Mutating a nanobody against a cellobiose PTS IIA component

The target is the cellobiose-specific PTS system IIA component from Malacoplasma iowae: MSFTYEKLAEVAFQIITFTGEAKSFAMLAIYAAKDKKFEEAKENIKKANENINKASEQHFDLIQKEASGETINVPLILMHAEDQLLSTQTLILMAEEMIDLHKKLAEK

The starting nanobody, numbered sequentially along its chain: EVQLVESGGGLVQAGGSLRLSCAASGSISSILFEGWYRQAPGKQRVVVASISSGGGTFYSNSVKGRFTISRDNAKNTVYLQMNSLKPEDTAVYYCWLYNYLGFAYWGQGTQVTVSS

Predicted starting complex, target first:
Amino acid sequence: MSFTYEKLAEVAFQIITFTGEAKSFAMLAIYAAKDKKFEEAKENIKKANENINKASEQHFDLIQKEASGETINVPLILMHAEDQLLSTQTLILMAEEMIDLHKKLAEK
Amino acid sequence: EVQLVESGGGLVQAGGSLRLSCAASGSISSILFEGWYRQAPGKQRVVVASISSGGGTFYSNSVKGRFTISRDNAKNTVYLQMNSLKPEDTAVYYCWLYNYLGFAYWGQGTQVTVSS
């Protein structure tokens, strides 16, 4: 795989496509939990994680190539994509905590 | 919430041109990127072109020199001018908006078919 700026920018745009979808599913999970729709909340977390997995695959491919000796000159858009990958995983973890909180609030 | 509506797709012969439009409405604040992705049958959705809030553009290598992305801020509309179309450009084209919080929004897609 060539590591031109254009190729790295393409990877970055693919990553933020998946992290953007995952953020949406994480928020939908919280909203479902607020409405006491806990199975729907769980399903939305599953979808958020599926999208994070797709984003992570793109990231992992770059790491493997760098470890094999290729030099990667990281453009700013790829740095953005990497911070979105981490921040979205954090959002998913917080959404899971919010779901648990709402379950406890629904108990007597 | 943000809604994106694409228009301008259709059937065109190779070498021809099409202009796609994407009108955005709703809570359109803090935009970082707007752009176009496409999905050919059996393939994943891939970036075609994007434009940043500051006017910077990106084009995938497959369309560079043939496609031009532009934005009309007054109309909240993004355009994709597609020239010198090839059969391999055949796909569903999706408008895409990405905000500073990292949320992504999609249009419904518009079919572009390029016959040889």

Every structure and binding effect here is a computer prediction, not a measurement.

Variant 1. We begin with Y98Q/A104D, both in the nanobody's CDR3, and computed binding drops sharply. In the starting design, Tyr98 lies against the target's Ile16 and His80 and hydrogen-bonds to that histidine, while Ala104 rests on target Gly20. The variant cannot be placed reliably on the target. Asp104 might be repelled by the target's nearby Glu21, but we cannot separate the two mutations. The starting sequence remains our working design.

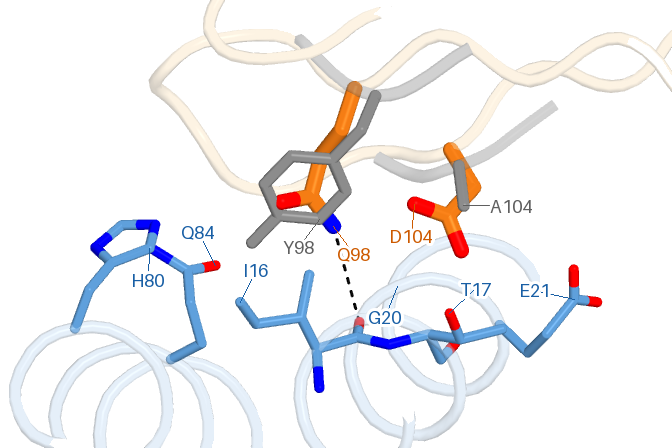
Y98Q/A104D near target Ile16, Gly20, Glu21 and His80, with old side chains in gray, new ones in orange and target residues in blue. The close-ups each come from a single predicted structure, whose polar contacts are dashed; the description keeps to bonds found in a majority of the models.

Variant 2. S50G, in CDR2, is predicted to weaken binding greatly. Ser50 sits against the target's Phe13, and with glycine there the model finds no dependable binding arrangement. Even this small side chain may help seat the phenyl ring, or glycine may make the backbone too flexible. We keep the serine.

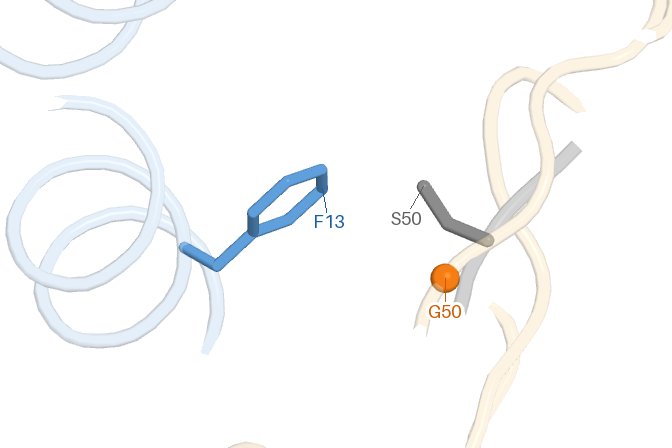
S50G beside target Phe13.

Variant 3. F103H, in CDR3, brings a large predicted loss. Phe103 spreads across the target's Lys23, Ser24 and Met27, and the histidine variant yields no trustworthy complex. Histidine is still aromatic, but it is smaller and more polar, which probably suits the methionine and the lysine's hydrocarbon stem less well. Phe103 stays.

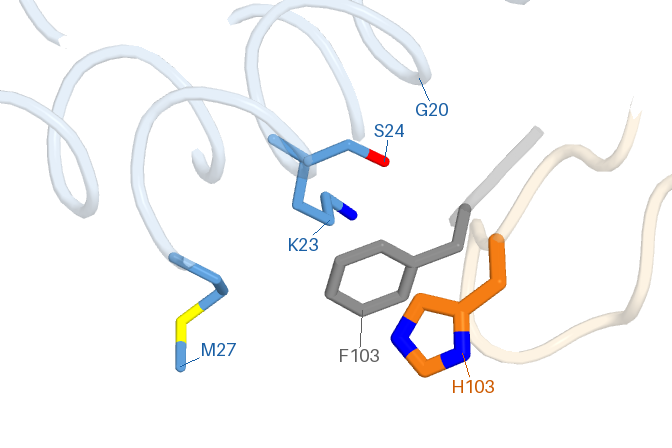
F103H with target Gly20, Lys23, Ser24 and Met27.

Variant 4. A104N is predicted to strengthen binding. Where alanine only rests on target Gly20, asparagine keeps that contact, leans on Thr17, and hydrogen-bonds to the Thr17 backbone and to Glu21. Elsewhere, nanobody Trp96 gains contact with Thr17, while Phe33 and Ser60 lose target Ile16 and Glu10, respectively. The new hydrogen bonds likely explain the gain, since a neutral amide can donate to a carboxylate that aspartate would repel. A104N enters the working design.

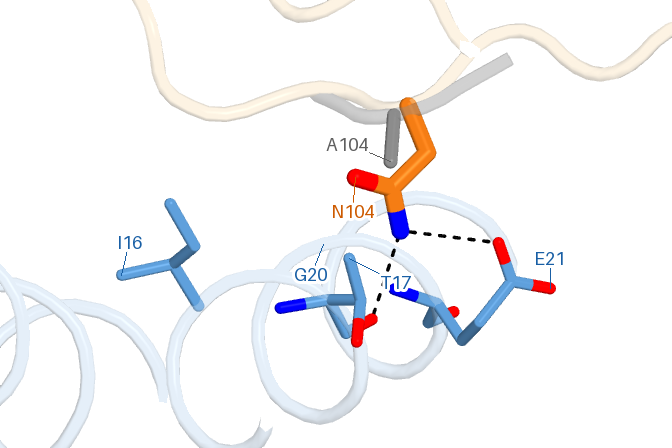
A104N with target Ile16, Thr17, Gly20 and Glu21.

Variant 5. With T57I, in CDR2, computed binding stays about the same. Neither threonine nor isoleucine makes lasting contact with the target, so the added hydrophobic surface apparently has no partner. We leave it out.

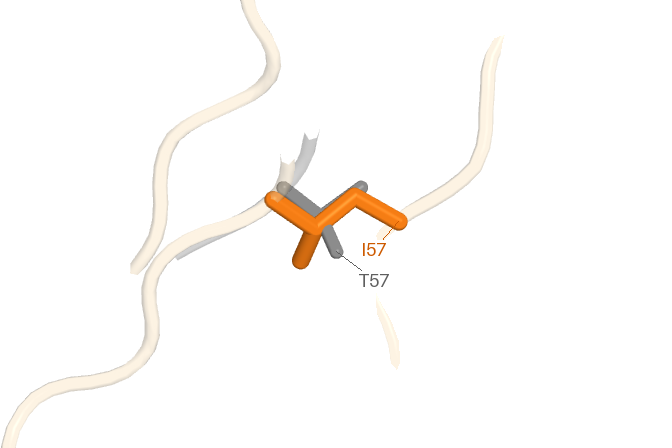
T57I, with no target residue close enough to draw.

Variant 6. Next comes F58L/F103I, which is predicted to destabilize the complex. Phe58, in CDR2, covers the target's Glu6, Ala9, Glu10 and Phe13. Leucine holds Ala9 and Phe13 and picks up Tyr5, but gives up the glutamates. Ile103 retains only target Lys23. Branched side chains seem to cover these helical surfaces less well than flat rings, though either mutation could be responsible. Neither is kept.

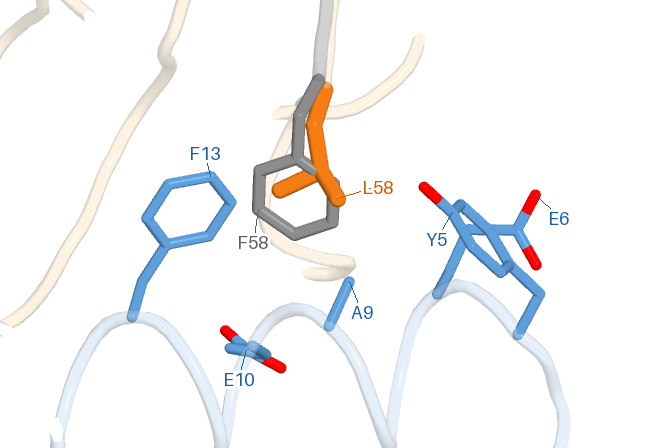
F58L with target Tyr5, Glu6, Ala9, Glu10 and Phe13.

Variant 7. F58M/F103M puts methionine at the same positions, and computed binding goes down. Met58 touches only target Phe13, and Met103 reaches Lys23 and Ser24 but misses Met27. Both footprints shrink, suggesting that hydrophobicity without the ring's shape is not enough for this pair. The phenylalanines remain.

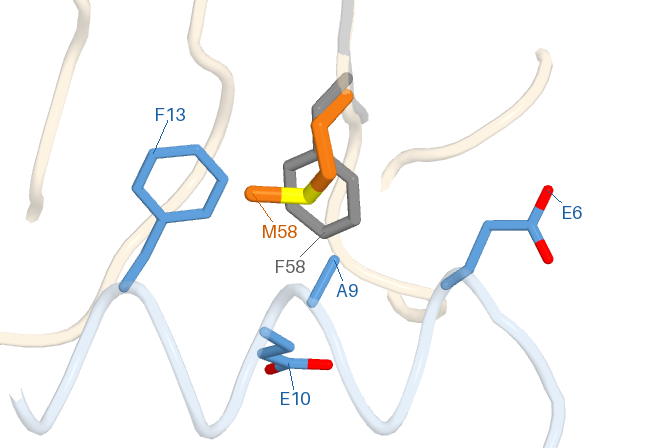
F58M with target Glu6, Ala9, Glu10 and Phe13.

Variant 8. I31V, in CDR1, leaves predicted binding essentially unchanged. It trims a methyl group from a residue that does not consistently touch the target before or after. The working design stays as it is.

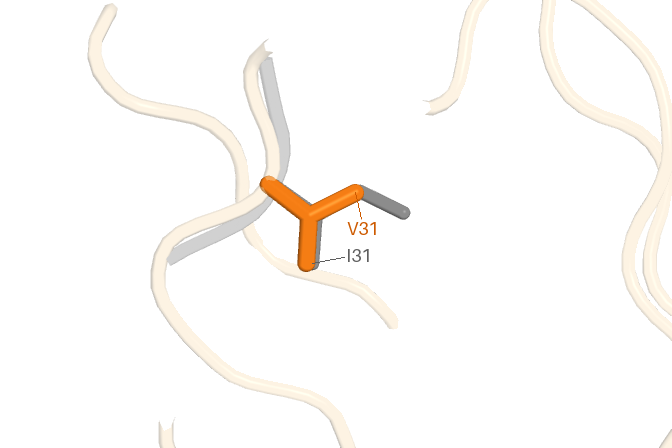
I31V, with no target residue within drawing range.

Variant 9. For Y98D/G102E, both in CDR3, the predicted loss is large. Tyr98 had been engaging target Ile16 and His80, and Gly102 only grazing Gly20, Lys23 and Gln84. The variant has no credible docked structure, so we cannot inspect its contacts. Two carboxylates may be costly to bury here, or the loop may need glycine's flexibility. We drop both mutations.

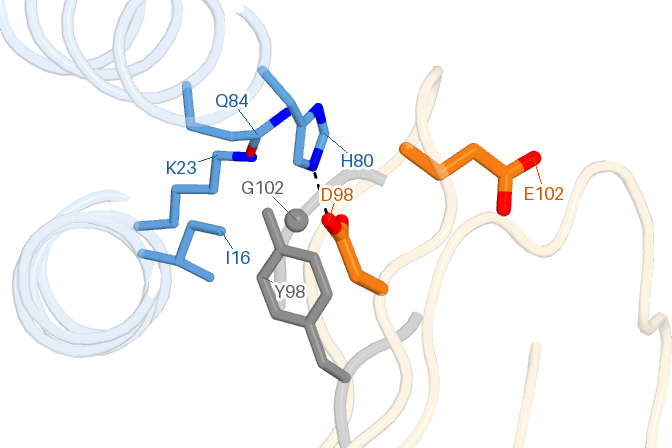
Y98D/G102E with target Ile16, Lys23, His80 and Gln84.

Variant 10. I31V/G54D, in CDR1 and CDR2, is predicted to stabilize the complex. Neither position holds a contact with the target, with old or new residues, so contacts do not explain this. Because I31V alone made no difference, the gain points to G54D or to the combination. Both join A104N in the working design.

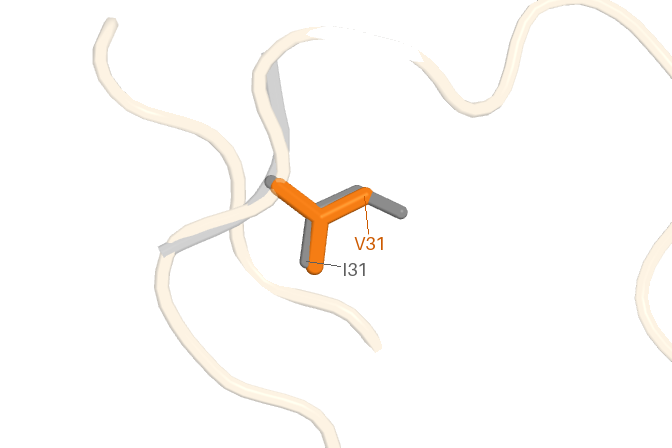
I31V, one of this variant's two mutations, with no target residue near enough to show.

Variant 11. Y59H/Y98R is predicted to weaken binding severely. In CDR2, His59 loses the tyrosine's faint touch on target Glu6. Arg98 stays against target Ile16 and hydrogen-bonds to its backbone and to Gln84, but abandons His80. Nanobody Tyr37 gains a hydrogen bond to Thr17, while Trp96 and Asn104 stop packing against that threonine and Val46 leaves target Gln14. The new hydrogen bonds may not repay the disturbed packing or the burial of a charge, though neither mutation is isolated. We discard the pair.

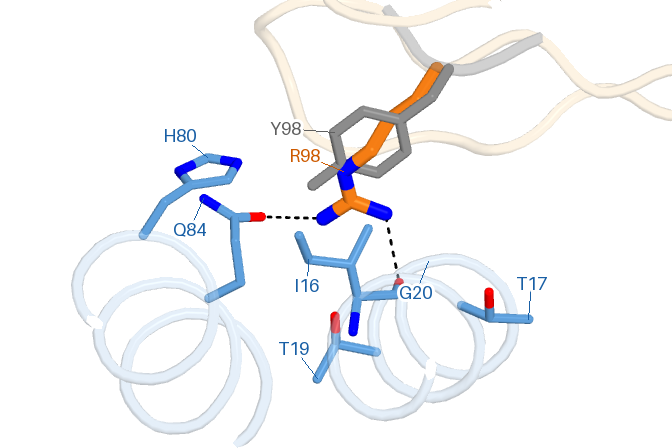
Y98R with target Ile16, Thr17, Gly20, His80 and Gln84.

Variant 12. With G102V/F103L, computed binding falls. Val102 reaches the target's His80 and Gln84 more firmly than glycine does, but Leu103 loses the whole Lys23, Ser24 and Met27 patch. Nanobody Trp96 also leaves target Ile16, and the hydrogen bonds from the Leu101 backbone to Lys23 and from Asn104 to the Thr17 backbone disappear. The pair seems to shift CDR3 as a whole, and we keep neither mutation.

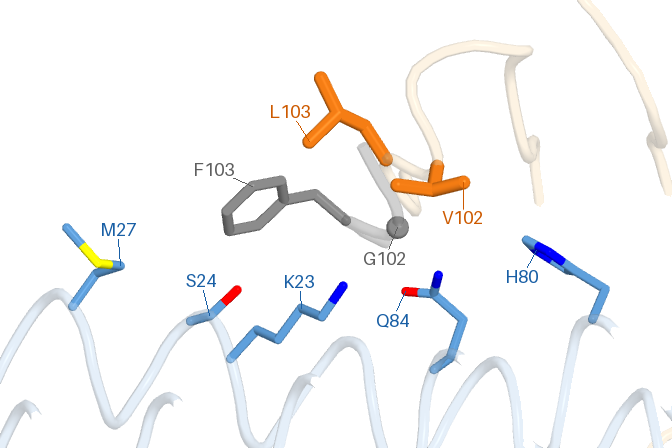
G102V/F103L with target Lys23, Ser24, Met27, His80 and Gln84.

Variant 13. Now Y98N on its own gives a predicted gain. Asparagine only brushes target Ile16 and gives up the tyrosine's packing and hydrogen bond with His80. Leu32, in the nanobody's CDR1, now meets His80, while Asn104 loses its packing against Thr17. The contacts do not readily explain the gain, though a compact neutral residue may let the loops settle better. The ring is evidently dispensable, so its removal alone is unlikely to explain the earlier losses. Y98N joins the working design.

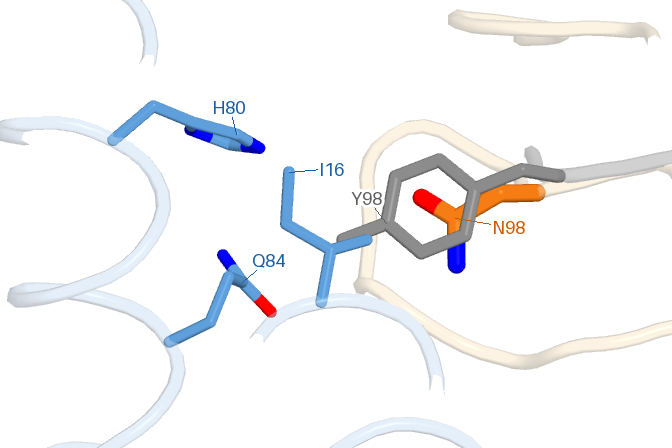
Y98N with target Ile16, His80 and Gln84.

Variant 14. L32N has no appreciable effect on predicted binding. Leucine rests against target His80, whereas asparagine only skims it. That contact therefore seems to contribute little, and is a doubtful explanation for the previous gain. Leu32 stays.

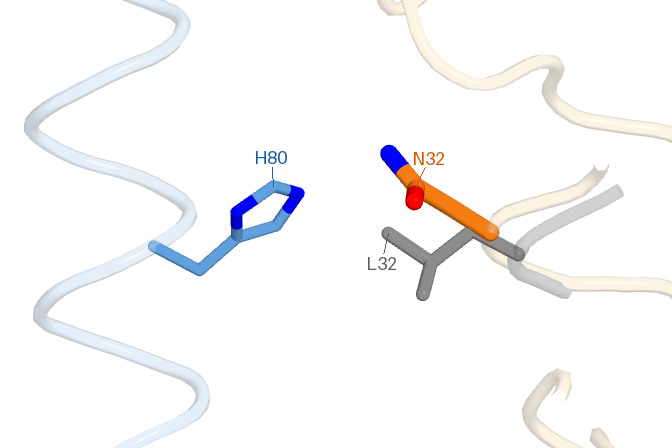
L32N beside target His80.

Variant 15. E34I/Y100R, in CDR1 and CDR3, leaves computed binding about level. Neither position engages the target before or after. Nanobody Phe33 regains target Ile16, while the Val47 backbone loses its hydrogen bond to Gln14, changes that may offset each other. The working design is unchanged.

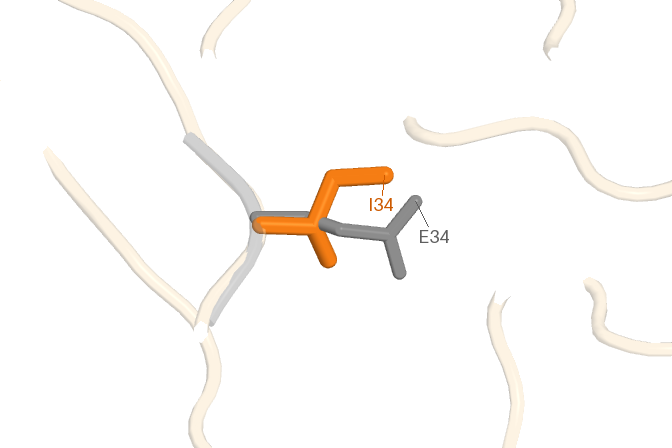
E34I, with no target residue close enough to include.

Variant 16. Taking Y100R alone, we see no real change in predicted binding. Like the tyrosine, arginine forms no persistent target contact, so its charge apparently goes unused. We do not carry it forward.

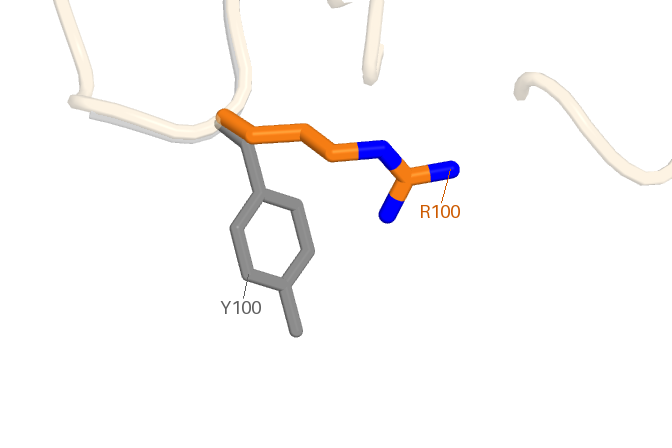
Y100R, with no target residue in drawing range.

Variant 17. N99D/Y100R places opposite charges side by side in CDR3, and the complex is predicted to be about as stable as before. Both positions remain without a regular partner on the target, which may be why they tolerate charge. Neither mutation is adopted.

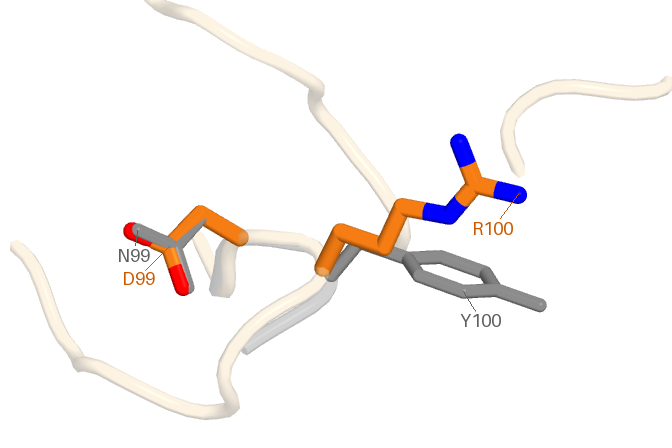
N99D/Y100R, with no target residue near enough to draw.

The best design overall is variant 13, carrying I31V/G54D/Y98N/A104N: EVQLVESGGGLVQAGGSLRLSCAASGSISSVLFEGWYRQAPGKQRVVVASISSDGGTFYSNSVKGRFTISRDNAKNTVYLQMNSLKPEDTAVYYCWLNNYLGFNYWGQGTQVTVSS

It is predicted to bind much more strongly than the starting nanobody, although confidence in its modelled interface is only moderate.

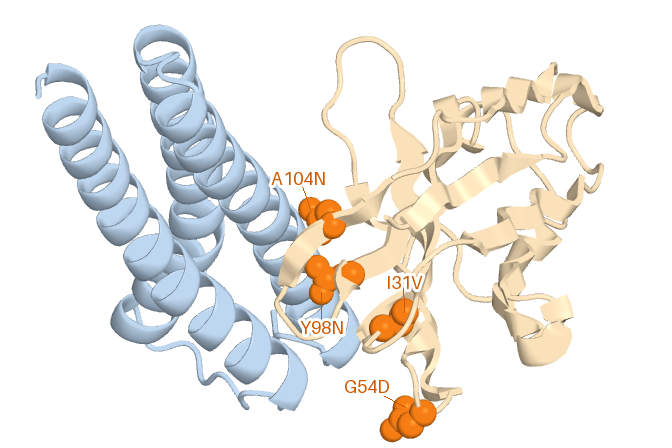
The final complex, with the target in pale blue, the nanobody in pale orange and side chains that differ from the start as orange spheres.

So what does this target want? The predictions favor broad coverage of its helical face. Target Phe13 is surrounded by nanobody Phe33, Val47, Ser50, Phe58 and Trp96, and Phe103 covers target Lys23, Ser24 and Met27. Between these patches, a neutral amide at nanobody position 104 hydrogen-bonds to the target's Thr17 backbone and Glu21. The framework contributes too: Tyr37 and Trp106 meet target Thr17, the Arg45 and Val47 backbones bond to Gln14, and Lys64 forms a salt bridge with Glu6, though no variant tests these residues.

On the nanobody, the predictions favor serine over glycine at 50, asparagine at 98 and 104, and phenylalanine at 103 and probably 58, which is only ever changed together with 103. Val31 with Asp54 is favored for reasons the contacts do not reveal, while the changes tried at 32, 34, 57, 99 and 100 matter little. The predictions argue against removing the side chain at 50 or the phenyl ring at 103 and, more tentatively because the evidence comes from paired mutations, against enlarging Gly102 or placing a charge at 98, 102 or 104.